The target, an anti-sigma F factor antagonist from Proteinivoraceae, had this sequence: MFVNLKYVDKFLIVQVKGELDHHTAEEIKNSVMKELEKEIAINLIIDFSGLKFMDSSGIGMILGRYKEVQKLGGKMAITGLNNTVEKIIKLSGIQKIIGVYKTAEEAIANLKEEK

The starting design was an 80-residue minibinder: MEEVQEKLLKTLVEQPDDEMDGAVKAHFNFLEIAQTKDEEKRKKLLEESEKLKEEADEEYKERFKEMLEKFKKIIEEYDQ

Folding the sequences together gives this model.
């Protein structure tokens, strides 16, 4: 599992590669929360384009980050879903509260227009 | 069904991070309960959800119980 974090304006972008299970979900959570605590960015984008597999732990990680971003007054999106991951996202209903986009660039553009 | 999905999700999001893995599993159990009329399957899924509550850390068990009660109420309203 590889996690790459970078900033674009007030967006923290998290790129995830490999498989998302309960161990790797905890690693992503800790990495993201360390950066959000710095208050450099209040918005979060998780890019799943490198993700091969996700179980229910990934849903929990996403929802937990959503809750924290909401506390900061920021916005959240996820991007880069393959067909397998998209199915669990749609089953969970997450797309009803978290924006889903093809790329981080698209996500940033859309989240900047939201109030 | 979409209304049930949204109501269950909004209830789930209220749970603390430390219990989110168990809460998500219970959430999927209740989505399946909403989709089936098989009483034996519903009973099994409810029992699995109670086990997840029992596995929760002691300080979070009451919140988990409250979540399950809200899930059950949502299903009861949907079944009508």
């Amino acid at each position: 599992m590889f996690v790459n974090l970078k900033y674009v304006d007030k967006f923290l972008i998290v790129q995830v590669k490999g498989e998302l299970d309960h161990h790797t979900a905890e690693e992503i959570k800790n990495s993201v929360m360390k950066e959000l605590e710095k208050e450099i960015a209040i918005n979060l984008i998780i890019d799943f384009s490198g993700l091969k597999f996700m179980d229910s732990s990934g849903i929990g990680m996403i929802l937990g980050r959503y809750k924290e971003v909401q506390k900061l007054g920021g916005k959240m999106a996820i991007t880069g879903l393959n067909n397998t991951v998209e199915k669990i996202i749609k089953l969970s209903g997450i797309q009803k509260i978290i924006g889903v986009y093809k790329t981080a660039e698209e996500a940033i553009a859309n989240l900047k227009e939201e109030k | 069904m979409e209304e049930v999905q949204e109501k269950l999700l909004k209830t789930l999001v209220e749970q603390p991070d430390d219990e989110m893995d168990g809460a998500v599993k219970a959430h999927f159990n209740f989505l399946e309960i909403a989709q089936t009329k098989d009483e034996e399957k519903r009973k099994k899924l409810l029992e699995e959800s109670e086990k997840l509550k029992e596995e929760a850390d002691e300080e979070y068990k009451e919140r988990f119980k409250e979540m399950l009660e809200k899930f059950k109420k949502i299903i009861e309203e949907y079944d009508q």

The site was mostly helical. Target Ile59, Leu63, Ile88, Leu91, Ile94 and Ile97 formed a nonpolar surface, interspersed with glycines and serines and accompanied by the basic Lys29, Arg65, Lys67 and Lys96. The binder engaged it with helix 1, helix 2 and the loop between them. All structures, and all gains or losses in binding, were computed rather than measured. Each mutant was made from the current lead, initially the starting design, and compared with it.

## Mutant 1

Asp21→Glu + Val24→Lys was computed to be strongly unfavorable. In the lead, Val24 of helix 2 rested against target Ser56 and Ile59, while loop residue Asp21 grazed target His22 and Ser57. The mutant could not be placed reliably. A charge beside nonpolar Ile59 may have been costly, but neither swap was tested alone.

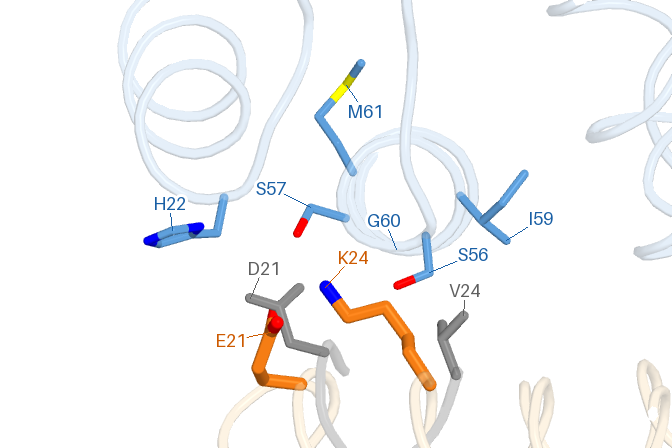
Val24→Lys and Asp21→Glu, with old side chains in gray, new ones in orange, and target residues including His22, Ser56 and Ile59 in blue. Here and below, any dashes link polar atoms that lie close in one sampled model; only those that persist from model to model count as bonds in the text.

## Mutant 2

Gln5→Glu + Leu9→Tyr + Val24→Leu gave a far poorer predicted binder. In helix 1, Gln5 had hydrogen-bonded to the backbone of target Lys90 and Leu91, and Leu9 had contacted target Leu63, Gly93 and Ile97. No dependable complex emerged. Glutamate cannot donate hydrogen bonds as glutamine does, and the two larger side chains may have crowded the interface.

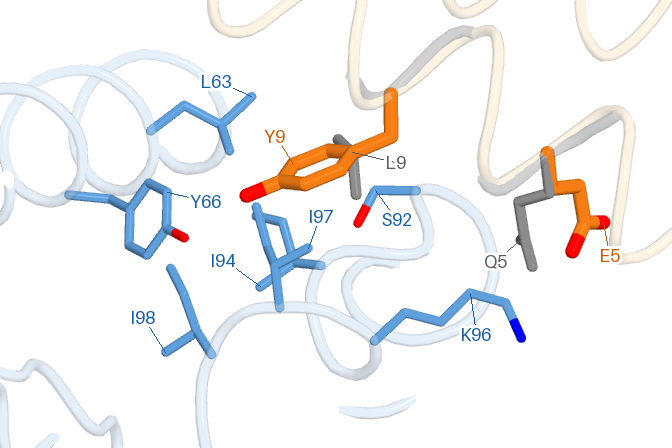
Leu9→Tyr and Gln5→Glu, overlaid on the lead's pose, near target Leu63, Lys96 and Ile97.

## Mutant 3

Glu14→Arg + Leu31→Tyr underperformed severely in silico, and its binding mode was uncertain. Binder Glu14 and Leu31 had only brushed target Lys67 and Leu91, respectively, so the old contacts did not explain so large a loss.

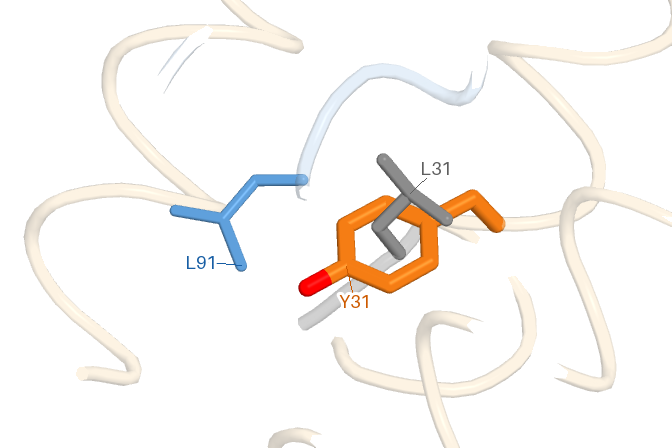
Leu31→Tyr beside target Leu91.

## Mutant 4

Glu6→Met was computed to be roughly neutral and was not kept. Glu6 of helix 1 had scarcely reached target Lys96, whereas methionine lay against both Lys96 and Ile97. The added nonpolar contact brought no evident advantage.

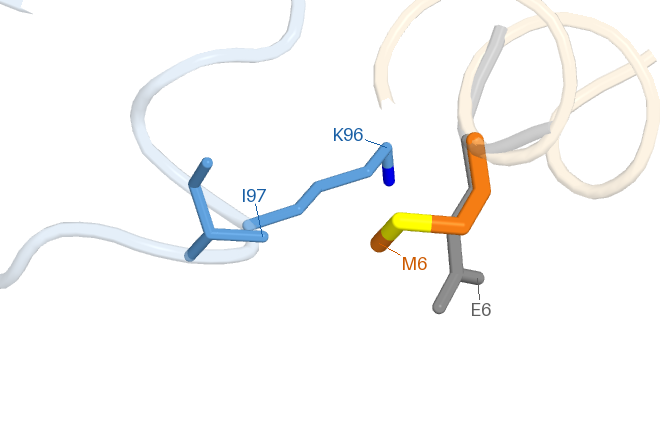
Glu6→Met with target Lys96 and Ile97.

## Mutant 5

Glu2→Pro + Val13→Glu + Val24→Ile was a much poorer predicted binder, with no credible placement. Binder Glu2 had been loosely associated with target Lys96, and Val13 with target Leu63, Tyr66, Lys67 and Ile97. A carboxylate in that largely nonpolar patch was one possible cause, although the proline or the extra bulk at position 24 could have contributed.

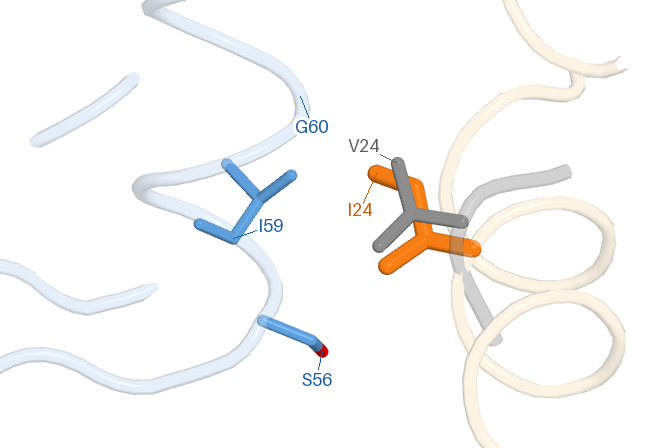
Val24→Ile near target Ser56, Ile59 and Gly60.

## Mutant 6

Leu9→Gln + Lys25→Pro was computed to be highly unfavorable, leaving the complex poorly defined. Glutamine put a polar amide where leucine had met target Leu63 and Ile97. Binder Lys25 had only skimmed target Ser56, but proline lacks a backbone NH and may have disrupted helix 2.

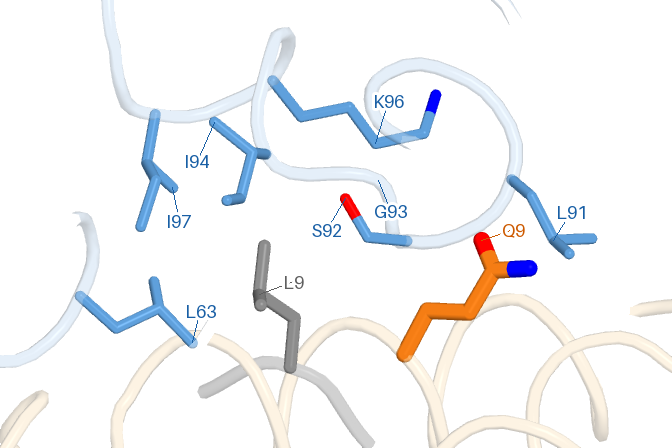
Leu9→Gln, superimposed on the lead's pose, among target Leu63, Gly93 and Ile97.

## Mutant 7

Gln5→Trp + Glu14→Tyr + Pro16→Gln underperformed by a wide margin in silico and yielded no trustworthy pose. Binder Glu14 and Pro16 had made marginal contact with target Lys67. Replacing Gln5, with its hydrogen bonding to the target backbone, by a bulky indole was a plausible but unproven cause.

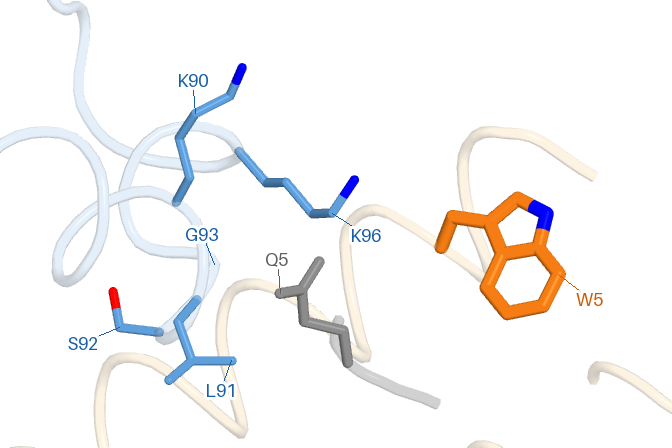
Gln5→Trp, laid onto the lead's pose, near target Lys90, Leu91 and Gly93.

## Mutant 8

Val13→Leu + Pro16→Phe outperformed the starting design in silico and became the current lead. Where valine and proline had made only glancing contact, Leu13 settled against target Leu63 and Lys67, and Phe16 in the loop covered target Gly60 and Leu63. Both formed backbone hydrogen bonds to Lys67. Glycine leaves an open patch on a helix, which probably suited the aromatic ring.

The loop's other contacts also shifted. Binder Asp18 replaced Asp17 in a salt bridge with target Arg65, Glu19 paired with target Lys29, and Gln15 lost its hydrogen bond to target Lys67. Asp17 also ceased to sit near the like-charged target Glu68. The gain could not be assigned to either swap alone.

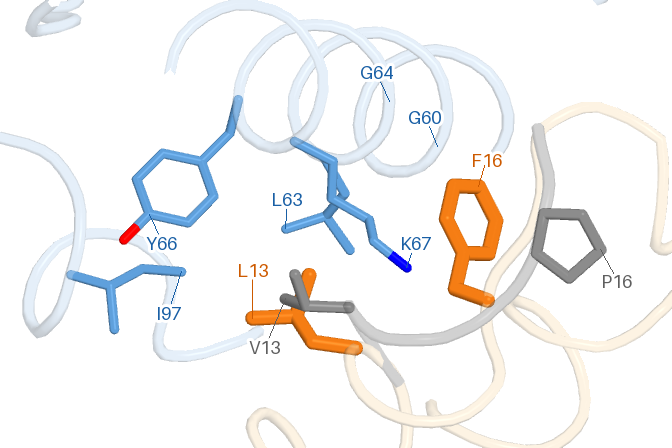
Val13→Leu and Pro16→Phe with target Gly60, Leu63 and Lys67.

## Mutant 9

Glu2→Asp + Gln15→Tyr + Asp57→Pro gave a better predicted binder, and all three swaps were carried forward. Asp2 kept the salt bridge to target Lys96 without glutamate's packing, while binder positions 15 and 57 made no persistent contact before or after. Phe16 now reached target Gly64, but binder Arg63 approached the like charge of target Lys67. These contacts did not clearly explain the improvement.

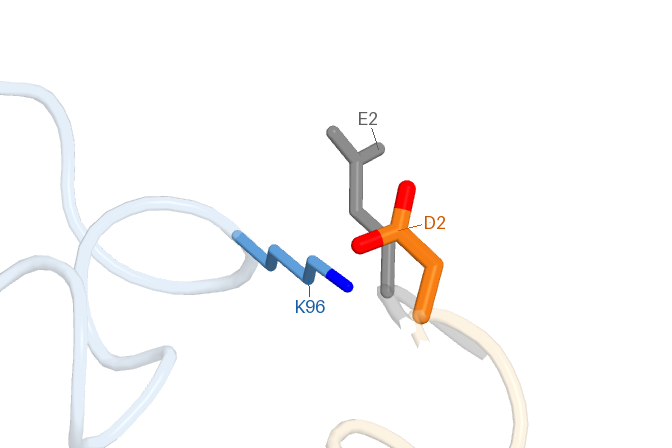
Glu2→Asp beside target Lys96.

## Mutant 10

Phe16→Met left predicted binding about the same, and Phe16 stayed. Methionine preserved the contacts with target Gly60 and Leu63 and the backbone hydrogen bond to Lys67, suggesting that aromaticity was not essential. Contact with target Gly64 disappeared, as did the salt bridge from binder Glu19 to target Lys29.

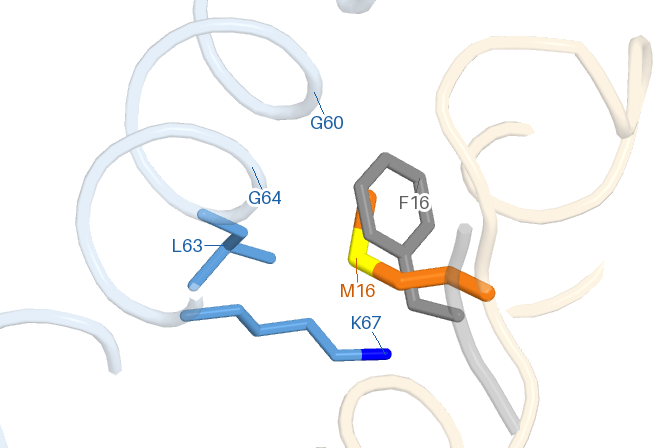
Phe16→Met near target Gly60, Leu63, Gly64 and Lys67.

## Mutant 11

Asp18→Gln was computed to be unfavorable. Glutamine still touched target Lys29 but lost the salt bridge to target Arg65. Because this swap was made alone, it pointed to the value of a negative charge at this loop position.

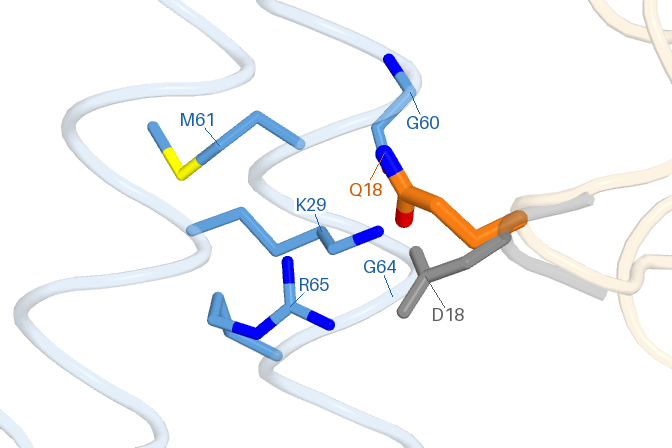
Asp18→Gln with target Lys29 and Arg65.

## Mutant 12

Glu19→Ile underperformed the current lead in silico. Glutamate had formed a salt bridge with target Lys29, whereas isoleucine found no lasting partner. That bridge had vanished without penalty in mutant 10, so exposing a nonpolar group or altering the loop's shape may also have mattered.

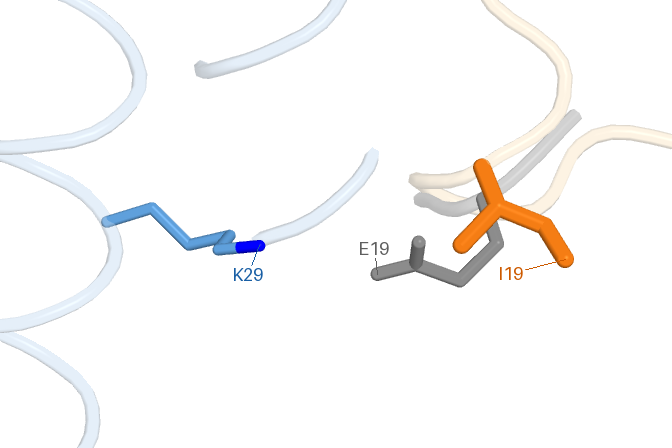
Glu19→Ile and target Lys29.

## Mutant 13

Gln5→Thr + Glu6→Tyr + Phe28→Gly produced a poorer predicted binder. The shorter Thr5 lost the hydrogen bonding to target Lys90 and Leu91. In helix 2, Gly28 gave up the ring's contacts with target Ser56, Ile59, Ile88, Leu91 and Ser92. Either loss could have outweighed the closer contact between Tyr6 and target Lys96.

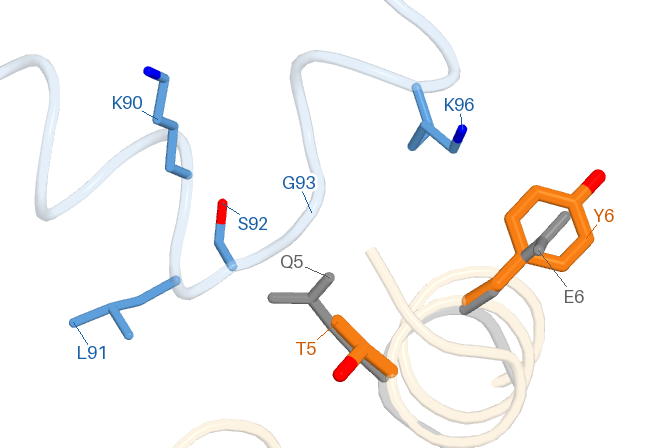
Gln5→Thr and Glu6→Tyr near target Lys90, Leu91 and Lys96.

## Mutant 14

Leu9→Ile was computed to be favorable and was adopted into the current lead. The side chain stayed against target Gly93 and Ile97 but exchanged Leu63 for Ile94. Along helix 1, Gln5 gained contact with target Lys96, Lys10 met target Ile97, and the Glu14 backbone hydrogen-bonded to target Lys67. Branching nearer the backbone may have seated the helix better, despite losses that included the bridge from Glu19 to target Lys29.

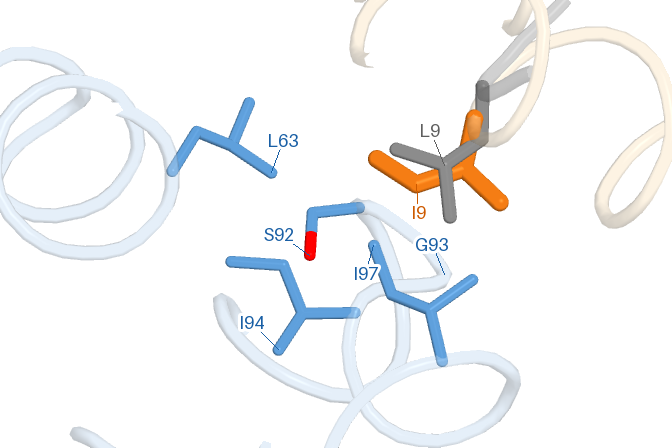
Leu9→Ile among target Leu63, Gly93, Ile94 and Ile97.

## Mutant 15

Asp2→Arg + Glu14→Lys roughly matched the current lead in silico and was not retained. Arg2 turned a salt bridge with target Lys96 into a like-charge encounter, suggesting that this pairing near the chain's end mattered little. Lys14 kept the hydrogen bond to target Lys67, which used the binder's backbone.

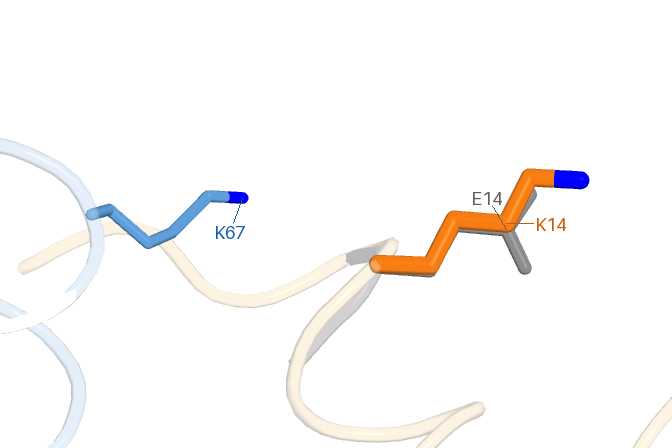
Glu14→Lys beside target Lys67.

## Mutant 16

Asp2→Tyr + Ile9→Leu + Asp18→Glu was a far poorer predicted binder. Tyr2 leaned on target Lys96 without a salt bridge, and Leu9 kept target Gly93 but lost Ile94 and Ile97. Glu18 formed salt bridges with both target Lys29 and Arg65, yet these did not rescue the design. Looser packing along helix 1 probably contributed, consistent with mutant 14.

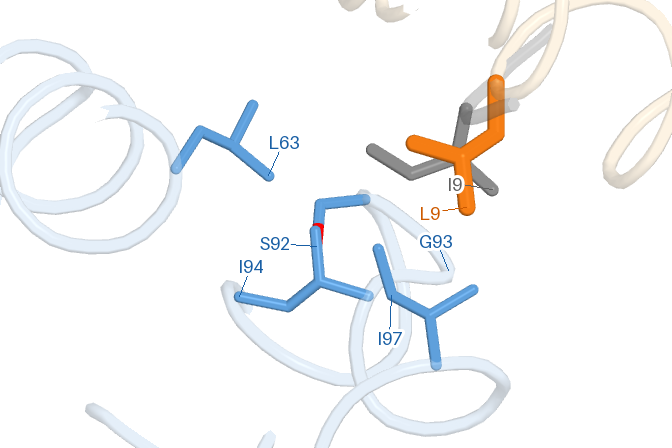
Ile9→Leu near target Gly93, Ile94 and Ile97.

## Mutant 17

Asp18→Leu + Val24→Tyr underperformed greatly in silico. Leu18 lost contact with target Lys29 and Arg65, while Tyr24 kept target Ser56 but shifted from Ile59 to Gly60. Removing the charge probably hurt, as in mutant 11, and tyrosine may have been too large for valine's place.

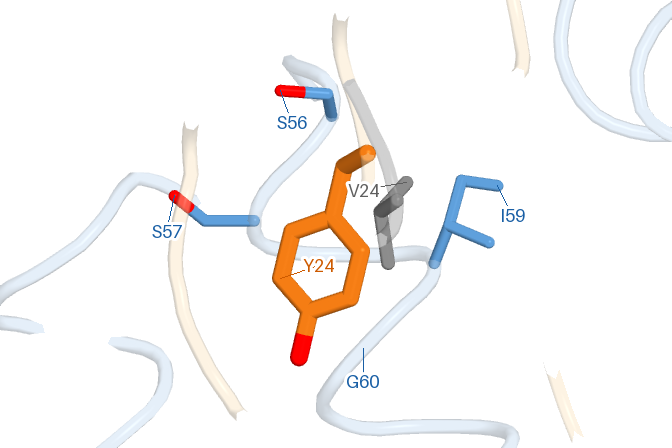
Val24→Tyr with target Ser56, Ile59 and Gly60.

## Final design

Mutant 14 was the best overall and a far better predicted binder than the start. It carried Glu2→Asp + Leu9→Ile + Val13→Leu + Gln15→Tyr + Pro16→Phe + Asp57→Pro, giving this sequence: MDEVQEKLIKTLLEYFDDEMDGAVKAHFNFLEIAQTKDEEKRKKLLEESEKLKEEAPEEYKERFKEMLEKFKKIIEEYDQ

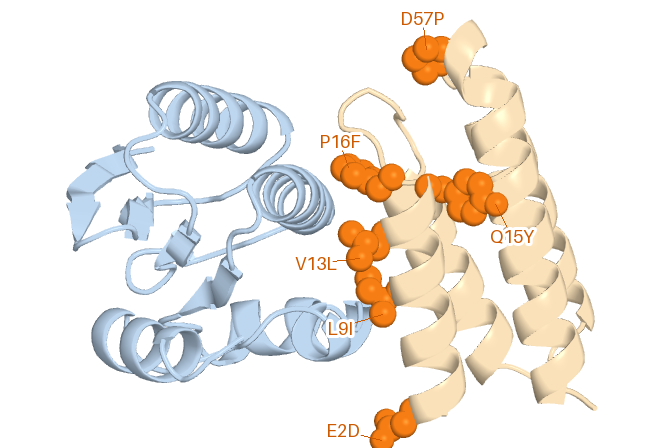
The final complex, with the target in pale blue, the binder in pale orange and side chains changed from the start as orange spheres.

The predictions favored nonpolar side chains over the target's hydrophobic surface: isoleucine over leucine at binder position 9, leucine at 13, and phenylalanine or methionine at 16, supported by the original Leu12, Val24 and Phe28. Around these, they favored Gln5 against the target backbone, Asp18 facing target Arg65, glutamate over isoleucine at 19, and backbone hydrogen bonds to target Lys67. Binder positions 2, 6 and 14 tolerated some variation.

They disfavored removing the acid at 18. Every replacement of Gln5 or Val24 also occurred in a poorer predicted binder, as did Tyr9, Gln9, Glu13, Pro25, Gly28 and the Arg14/Tyr31 pair. These appeared best avoided, although each was tested only alongside other swaps.